Mutating a minibinder against a Bacillus SMI1/KNR4 family protein

The starting design is a 71-residue minibinder with three helices, set against a Bacillus protein of the SMI1/KNR4 family. All structures and binding effects described here are computed, and none has been measured.

Target, possibly one domain of the full protein: MTVFIEKTLEGLKELLDERGQMKILGKEGTLNEVECQFFARATDQEITEFEKKLNVTLPEDYRVFLKTHNGARIYDVMIYGSNVGGGLHILSLKEIYESMQTIALLKPTFIPVAHLLDGCYLLIDKTKASTDPNYLWLLNQTEYEFLNLNFELFVDRYIVSQGANFWKWNLYSAENYYRTN

Starting design: GEEEKEEKMEILNNWFERAERFLEEKKYGDLKNLLIIIYLSLKKFAKYFDEEEKEKFEKRFKKVFEKFKKQ

Predicted structure:
Amino acid sequence: MTVFIEKTLEGLKELLDERGQMKILGKEGTLNEVECQFFARATDQEITEFEKKLNVTLPEDYRVFLKTHNGARIYDVMIYGSNVGGGLHILSLKEIYESMQTIALLKPTFIPVAHLLDGCYLLIDKTKASTDPNYLWLLNQTEYEFLNLNFELFVDRYIVSQGANFWKWNLYSAENYYRTN
Amino acid sequence: GEEEKEEKMEILNNWFERAERFLEEKKYGDLKNLLIIIYLSLKKFAKYFDEEEKEKFEKRFKKVFEKFKKQ
């Protein structure tokens, strides 16, 4: 099966203005200004060294993403002209190493590859990475959730939904978190 | 309705109090996340408030956000 992540990214980039910004519709029809950033590709050597260090064969769709961009930020929120984050932060290889050092009690079978609002991480399951197209998990605080997705499908759905939490993300879930803290 | 407005008002006031505490305690990561939520929610909840109420929330938000930006 042909990997489609590059087509997804091309489609998104066509919607951005010259500053990497666009407007997206929020859940109740409000327009929000967002910014996307795409970083330079990883070299084959960087990817190979990463695989050796982590003793993993990365899934093909994610490897293709890295060969296109070593990290990206998708739909970061703009407030009064300032990028405040809050979108999908696809981690560079360096940021993955850093995250593995800072995420408390991260199970050694998981590789964090993206960060979302409130310490939520998208994880590759190393035990599935070479044998199962459905290798993604979500870490929310201390709770792991199997997503039954691969990286390119997750990114595509996130982009098409314009940043909606197509599984459980909504403002009320974040609202409940901050209400109890 | 009136009940829905009161609920949204309570939610926003609690979030603003918490954001202001995060600012005072210099918890800027938590503050950033909460400010994004407040900003998006003010747009979503606008239909429940009159213009005076919206202005008060906007002024309160700007005050906290400007202090956050200086960090």
């Amino acid at each position: 099966m042909t990997v489609f992540i590059e087509k997804t990214l091309e489609g998104l980039k066509e919607l951005l203005d010259e500053r990497g910004q666009m407007k997206i519709l929020g859940k109740e029809g409000t327009l929000n200004e967002v910014e996307c950033q795409f970083f330079a590709r990883a070299t084959d050597q960087e990817i190979t060294e990463f695989e050796k260090k982590l003793n993993v064969t990365l899934p093909e769709d994610y490897r293709v993403f890295l060969k296109t961009h070593n990290g990206a930020r998708i739909y970061d929120v703009m407030i009064y002209g300032s990028n405040v984050g809050g979108g999908l932060h696809i981690l560079s290889l360096k940021e993955i190493y850093e995250s593995m050092q800072t995420i408390a009690l991260l199970k050694p079978t998981f590789i964090p590859v993206a960060h979302l609002l409130d310490g939520c991480y998208l994880l590759i399951d190393k035990t599935k990475a070479s044998t199962d197209p459905n290798y993604l998990w979500l870490l929310n605080q201390t709770e792991y959730e199997f997503l039954n997705l691969n990286f390119e499908l997750f990114v595509d759905r996130y982009i098409v939904s314009q940043g909606a939490n197509f599984w459980k993300w909504n403002l009320y879930s974040a609202e409940n978190y901050y209400r109890t803290n | 309705g009136e009940e829905e407005k009161e609920e949204k008002m309570e939610i926003l006031n609690n979030w603003f109090e918490r954001a202001e505490r995060f600012l005072e305690e210099k918890k800027y990561g938590d503050l950033k996340n909460l400010l994004i939520i407040i900003y998006l929610s003010l747009k979503k909840f606008a239909k429940y408030f009159d213009e005076e109420e919206k202005e008060k929330f906007e002024k309160r938000f700007k005050k906290v956000f400007e202090k956050f930006k200086k960090q």

Helix 2 of the binder makes most of the contacts. It runs from the target's Leu117 and Asp118, across strand residues Val77, Ile79 and Val84, to a polar patch around Glu28, Thr30 and Asn32. Helix 3 covers the target's Ile79 and Tyr80, while helix 1 reaches its Tyr178. Each round mutates the binder and is compared with the working design, the best one up to that point.

1. Phe22→His changes a helix 1 residue that rests against the target's Tyr178. Predicted binding is essentially unchanged, and the working design keeps Phe22. The histidine makes no lasting contact with the target, which suggests that the original aromatic contact contributes little.

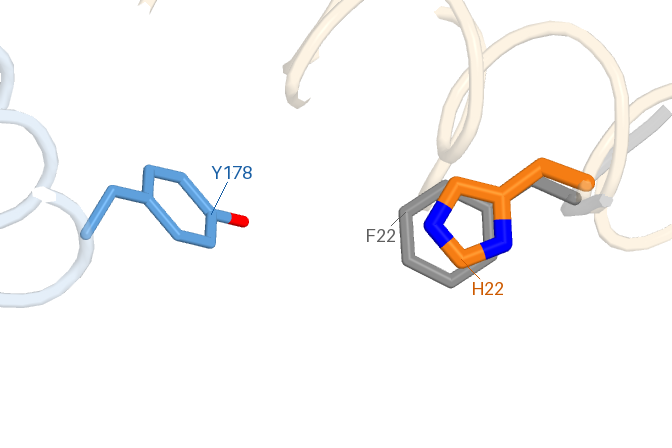
Phe22→His beside the target's Tyr178, with the old side chain in gray, the new one in orange and target residues in blue. Each close-up shows one of several predicted models, with close polar atoms joined by dashes; the text counts only contacts that most of the models share.

2. Lys44→Ala shortens a helix 2 side chain that lies against the target's Glu28. The variant ranks better and becomes the working design. Alanine still touches Glu28 and also meets the target's Lys27. A methyl group may fit here more easily than a long, flexible chain, and it removes a positive charge near Lys27.

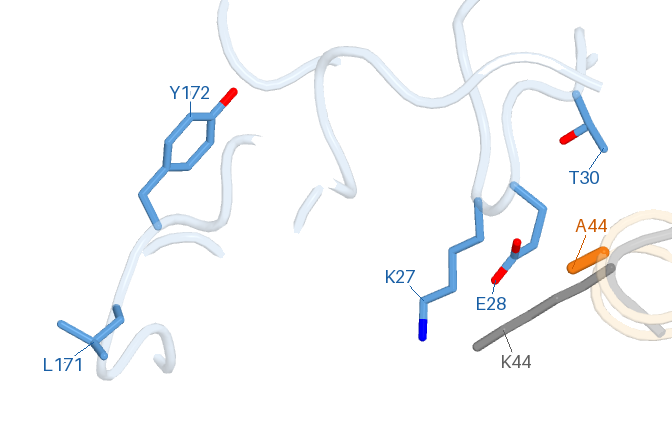
Lys44→Ala with the target's Lys27, Glu28 and Thr30.

3. Ile37→His/Tyr39→Phe alters helix 2 at two points. In the working design, Ile37 has no consistent target contact and Tyr39 leans on the target's Ile79. The pair is predicted to improve binding, and both mutations are carried forward. His37 reaches the target's Leu117, Asp118, Ala174 and Tyr178 and hydrogen-bonds to Asp118, while Phe39 stays on Ile79. Histidine offers a polar ring to a partly acidic surface, and phenylalanine suits a hydrophobic neighbor, but their contributions cannot be separated.

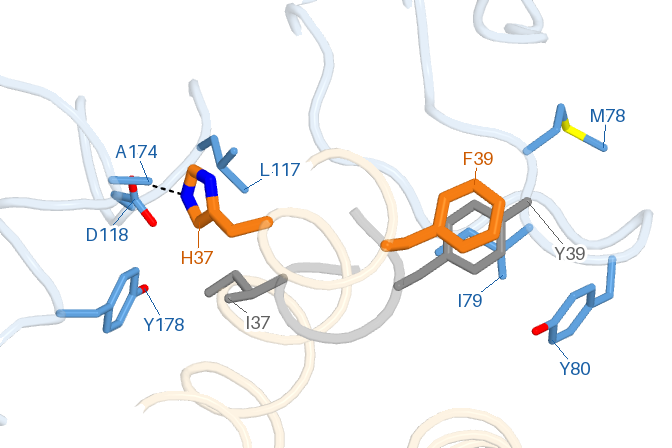
Ile37→His/Tyr39→Phe with the target's Ile79, Leu117, Asp118, Ala174 and Tyr178.

4. Glu3→Lys reverses a charge near the start of helix 1, where the glutamate does not engage the target. The computed effect is neutral, so Glu3 stays. Lysine finds no partner either, and the position is probably too remote for its charge to matter.

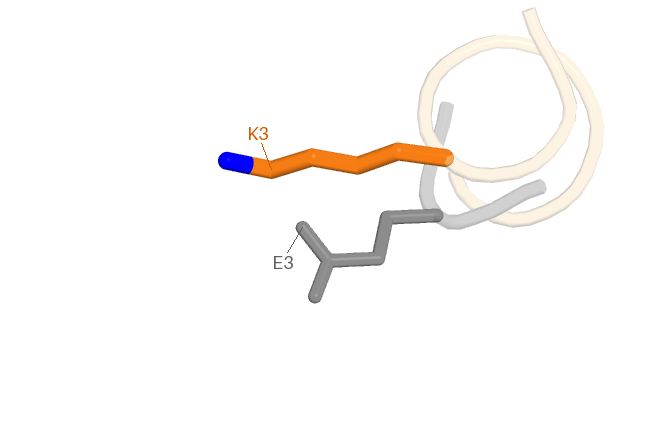
Glu3→Lys, with no target residue close enough to be drawn.

5. Leu35→Tyr/Phe61→Trp enlarges two side chains. Leu35, on helix 2, only grazes the target's Ile79, whereas Phe61, on helix 3, sits against Ile79 and Tyr80. The variant ranks far worse and is dropped. It cannot be placed reliably on the target, so its contacts are unknown. The extra bulk may crowd the interface or disturb the binder's own helices, and either mutation could be responsible.

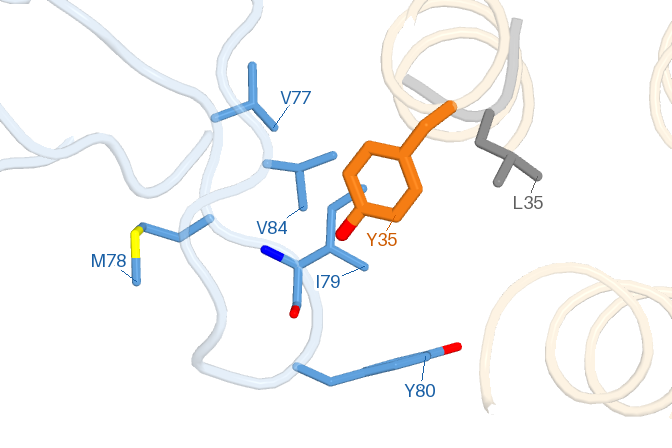
Leu35→Tyr, laid onto the earlier design's pose, near the target's Val77, Ile79 and Val84.

6. Leu35→Met/His37→Phe replaces the leucine at the edge of the target's Ile79 and the histidine that hydrogen-bonds to its Asp118. Together they are expected to hurt binding severely, and neither is kept. Met35 has no lasting target contact. Phe37 still meets the target's Leu117, Ala174 and Tyr178 but loses Asp118. Its ring cannot supply the hydrogen bond, a plausible cause of the drop, although the methionine may share the blame.

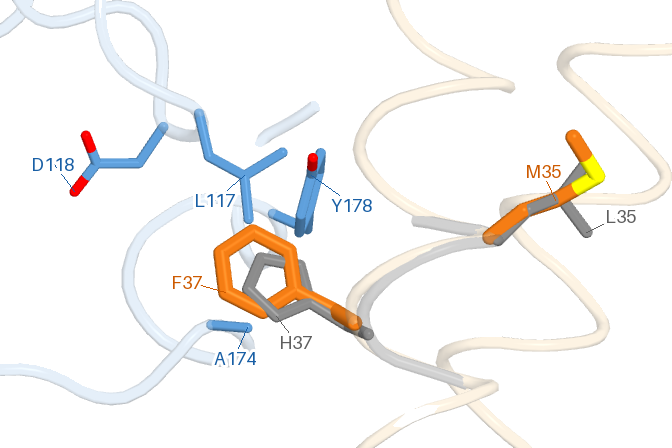
Leu35→Met/His37→Phe with the target's Leu117, Asp118, Ala174 and Tyr178.

7. Phe39→Asn/Lys47→Tyr changes the helix 2 ring on the target's Ile79 and the lysine that forms a salt bridge with its Glu28. This combination is computed to be strongly unfavorable, leaving the working design as it was. Asn39 still touches Ile79, but Tyr47 holds no target contact. The binder's Lys43 also gains contact with the target's Thr30 while losing its hydrogen bond to the Leu31 backbone. Both the missing charge pair and a small polar group on a hydrophobic surface could be costly.

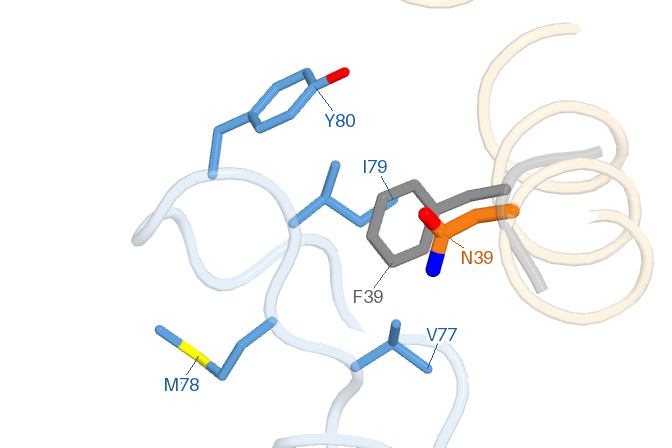
Phe39→Asn with the target's Val77, Met78, Ile79 and Tyr80.

8. Leu34→Ile/Leu40→Phe swaps two helix 2 leucines, the first touching the target's Tyr178 and the second its Asn32 and Val77. The variant is predicted to bind more weakly and is set aside. Ile34 loses Tyr178, while Phe40 keeps the leucine's partners. The binder's Lys43 gains the target's Thr30, but its Ile36 comes off Val77. The larger ring may displace that neighbor, or the β-branched isoleucine may suit the helix less well.

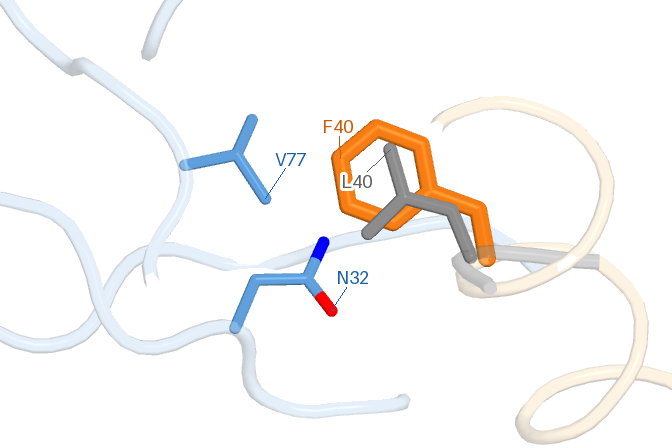
Leu40→Phe with the target's Asn32 and Val77.

9. Asn33→Asp puts a negative charge on a helix 2 residue that now contacts just the target's Leu117. The mutation is computed to be favorable and joins the working design. Asp33 keeps Leu117 and hydrogen-bonds to the backbone of the target's Asp118, although it also comes close to that residue's like charge. A carboxylate is a good acceptor for a backbone NH, and this benefit apparently outweighs the repulsion.

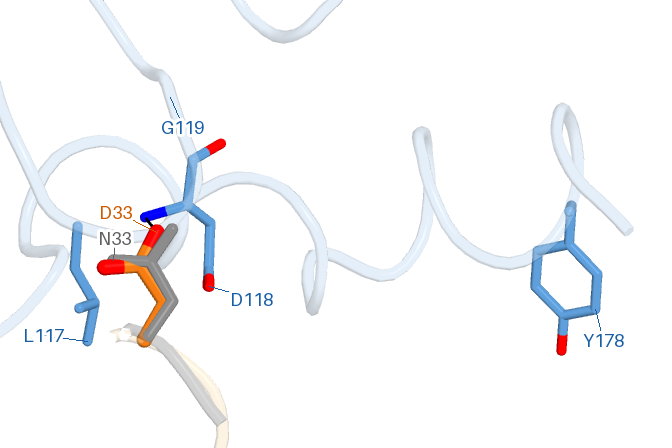
Asn33→Asp with the target's Leu117, Asp118 and Gly119.

10. His37→Phe/Phe61→Glu affects both main contact helices. His37 touches the target's Leu117 and hydrogen-bonds to Asp118, while Phe61 covers its Ile79 and Tyr80. The pair is predicted to impair binding greatly and is rejected. No dependable bound arrangement emerges. Removing a hydrogen-bonding group and putting a charge at a hydrophobic contact are both plausible causes. The outcome echoes round 6, but Phe37 is never tested alone.

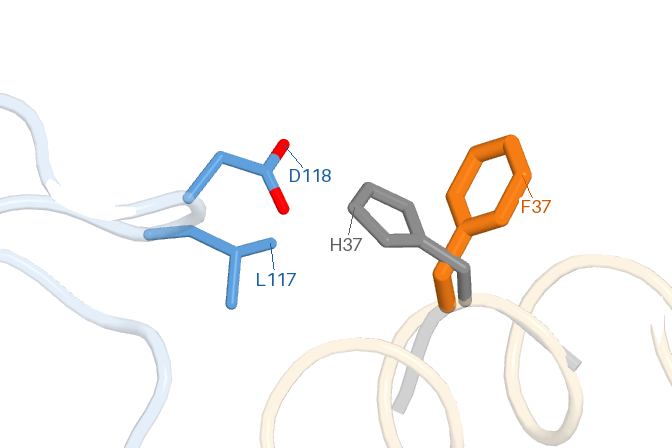
His37→Phe, laid onto the earlier design's pose, with the target's Leu117 and Asp118.

11. Leu42→Met changes a helix 2 residue with no regular target contact. The variant ranks about level with the working design, which retains leucine. Methionine also stays clear of the target, and one hydrophobic side chain probably serves as well as the other.

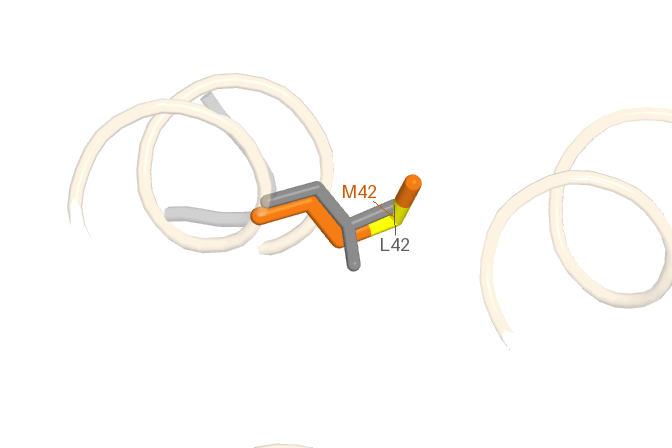
Leu42→Met, with no target residue within drawing range.

12. Lys32→Arg/Glu58→Arg replaces a helix 2 lysine lying on the target's Val84 and a helix 3 glutamate that brushes its Tyr80. Little change in binding is expected, and neither mutation is adopted. Arg32 stays on Val84 and adds a hydrogen bond to its backbone. Arg58 has no stable target contact, and the binder's Lys62 loses Tyr80. These effects may cancel, or each may simply be small.

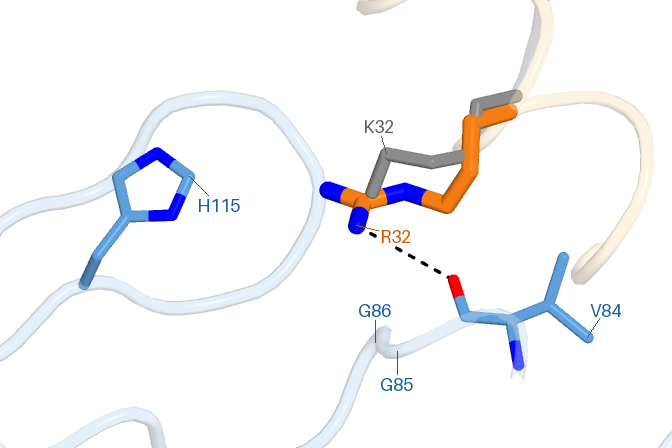
Lys32→Arg with the target's Val84, Gly85, Gly86 and His115.

13. Ala44→Ser/Phe65→Asn makes two side chains polar. Ala44 adjoins the target's Lys27 and Glu28, and Phe65, on helix 3, spans its Ile79, Tyr80 and Val84. Much weaker binding is predicted, so both mutations are discarded. Ser44 preserves the alanine's contacts, but Asn65 only skims Ile79 and Tyr80, and the binder's Lys32 loses Val84. The contact changes point toward position 65, though an effect of the serine cannot be excluded.

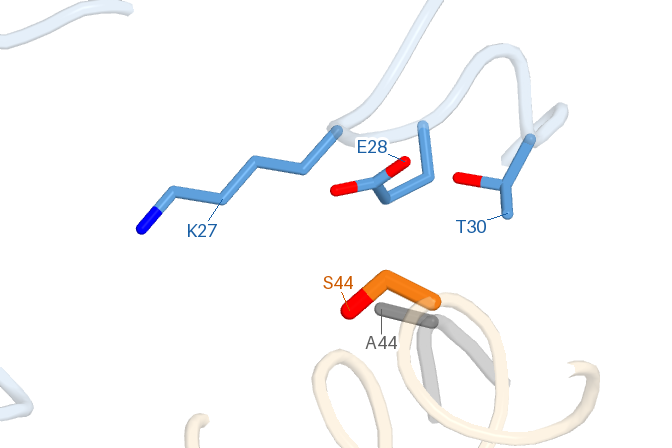
Ala44→Ser with the target's Lys27, Glu28 and Thr30.

14. Phe65→Leu changes only that ring on the target's Ile79, Tyr80 and Val84. It ranks worse, and the working design keeps Phe65. Leucine reaches Tyr80 alone, and the binder's Lys32 again loses Val84. Hydrophobicity by itself seems insufficient, with the broad ring probably needed to cover the patch.

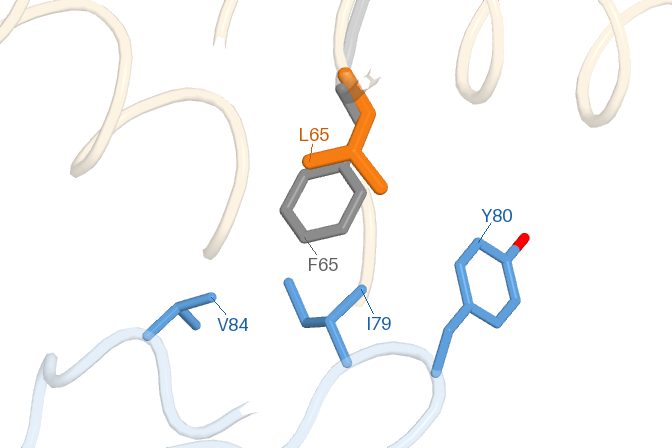
Phe65→Leu with the target's Ile79, Tyr80 and Val84.

15. Phe16→Leu trims a helix 1 residue that does not engage the target. Predicted binding stays about the same, and the mutation is not retained. Leu16 makes no lasting target contact either. The binder's Phe61 loses the target's Ile79, perhaps through a small shift between helices, with no evident cost.

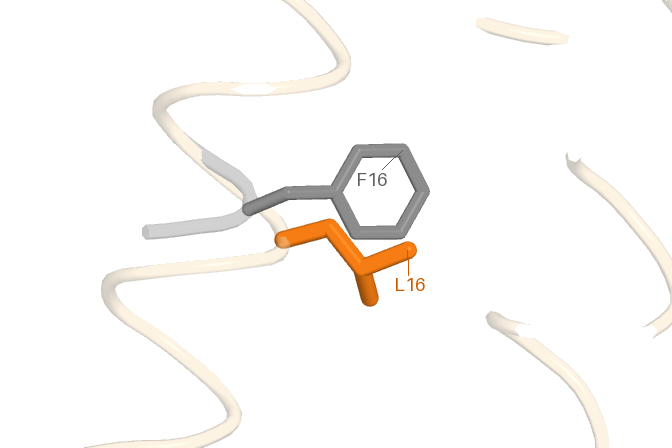
Phe16→Leu, with no target residue near enough to show.

The best design overall comes from round 9 and carries Asn33→Asp/Ile37→His/Tyr39→Phe/Lys44→Ala. It ranks far better than the start, and its interface is predicted with confidence.

Final design: GEEEKEEKMEILNNWFERAERFLEEKKYGDLKDLLIHIFLSLKAFAKYFDEEEKEKFEKRFKKVFEKFKKQ

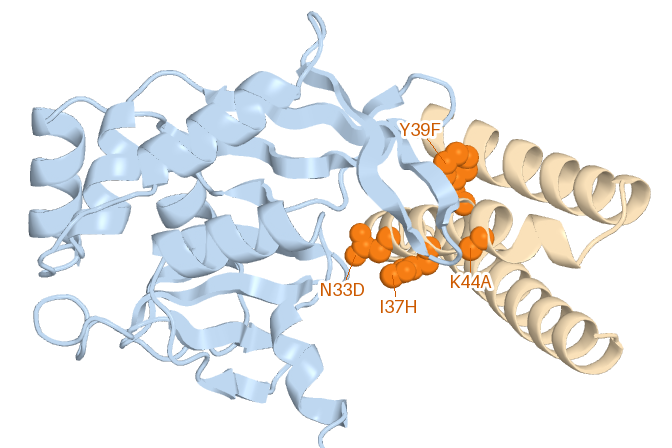
The final complex, with the target in pale blue, the binder in pale orange and side chains that differ from the start as orange spheres.

The predictions favor a binder that covers the target's Val77, Ile79, Tyr80 and Val84 with well-fitted hydrophobic side chains. Binder residues Ile36, Phe39, Leu40, Phe61 and Phe65 do this, and the case for an aromatic ring is clearest at position 65. Near the target's Leu117 and Asp118, they favor hydrogen-bonding groups, namely Asp33 and probably His37 on the binder.

Along the polar patch, the favored binder has a small Ala44 beside the target's Lys27 and Glu28. It keeps Lys47 for the salt bridge to Glu28 and Lys43 for hydrogen bonds to the target's Leu31 backbone and Asn32, though neither lysine is tested alone.

The predictions argue against shrinking binder position 65. More tentatively, since the evidence comes from paired mutations, they disfavor polar groups at binder positions 39 and 61, added bulk at 35, 40 and 61, and phenylalanine at 37. The mutations tried on helix 1 make little computed difference.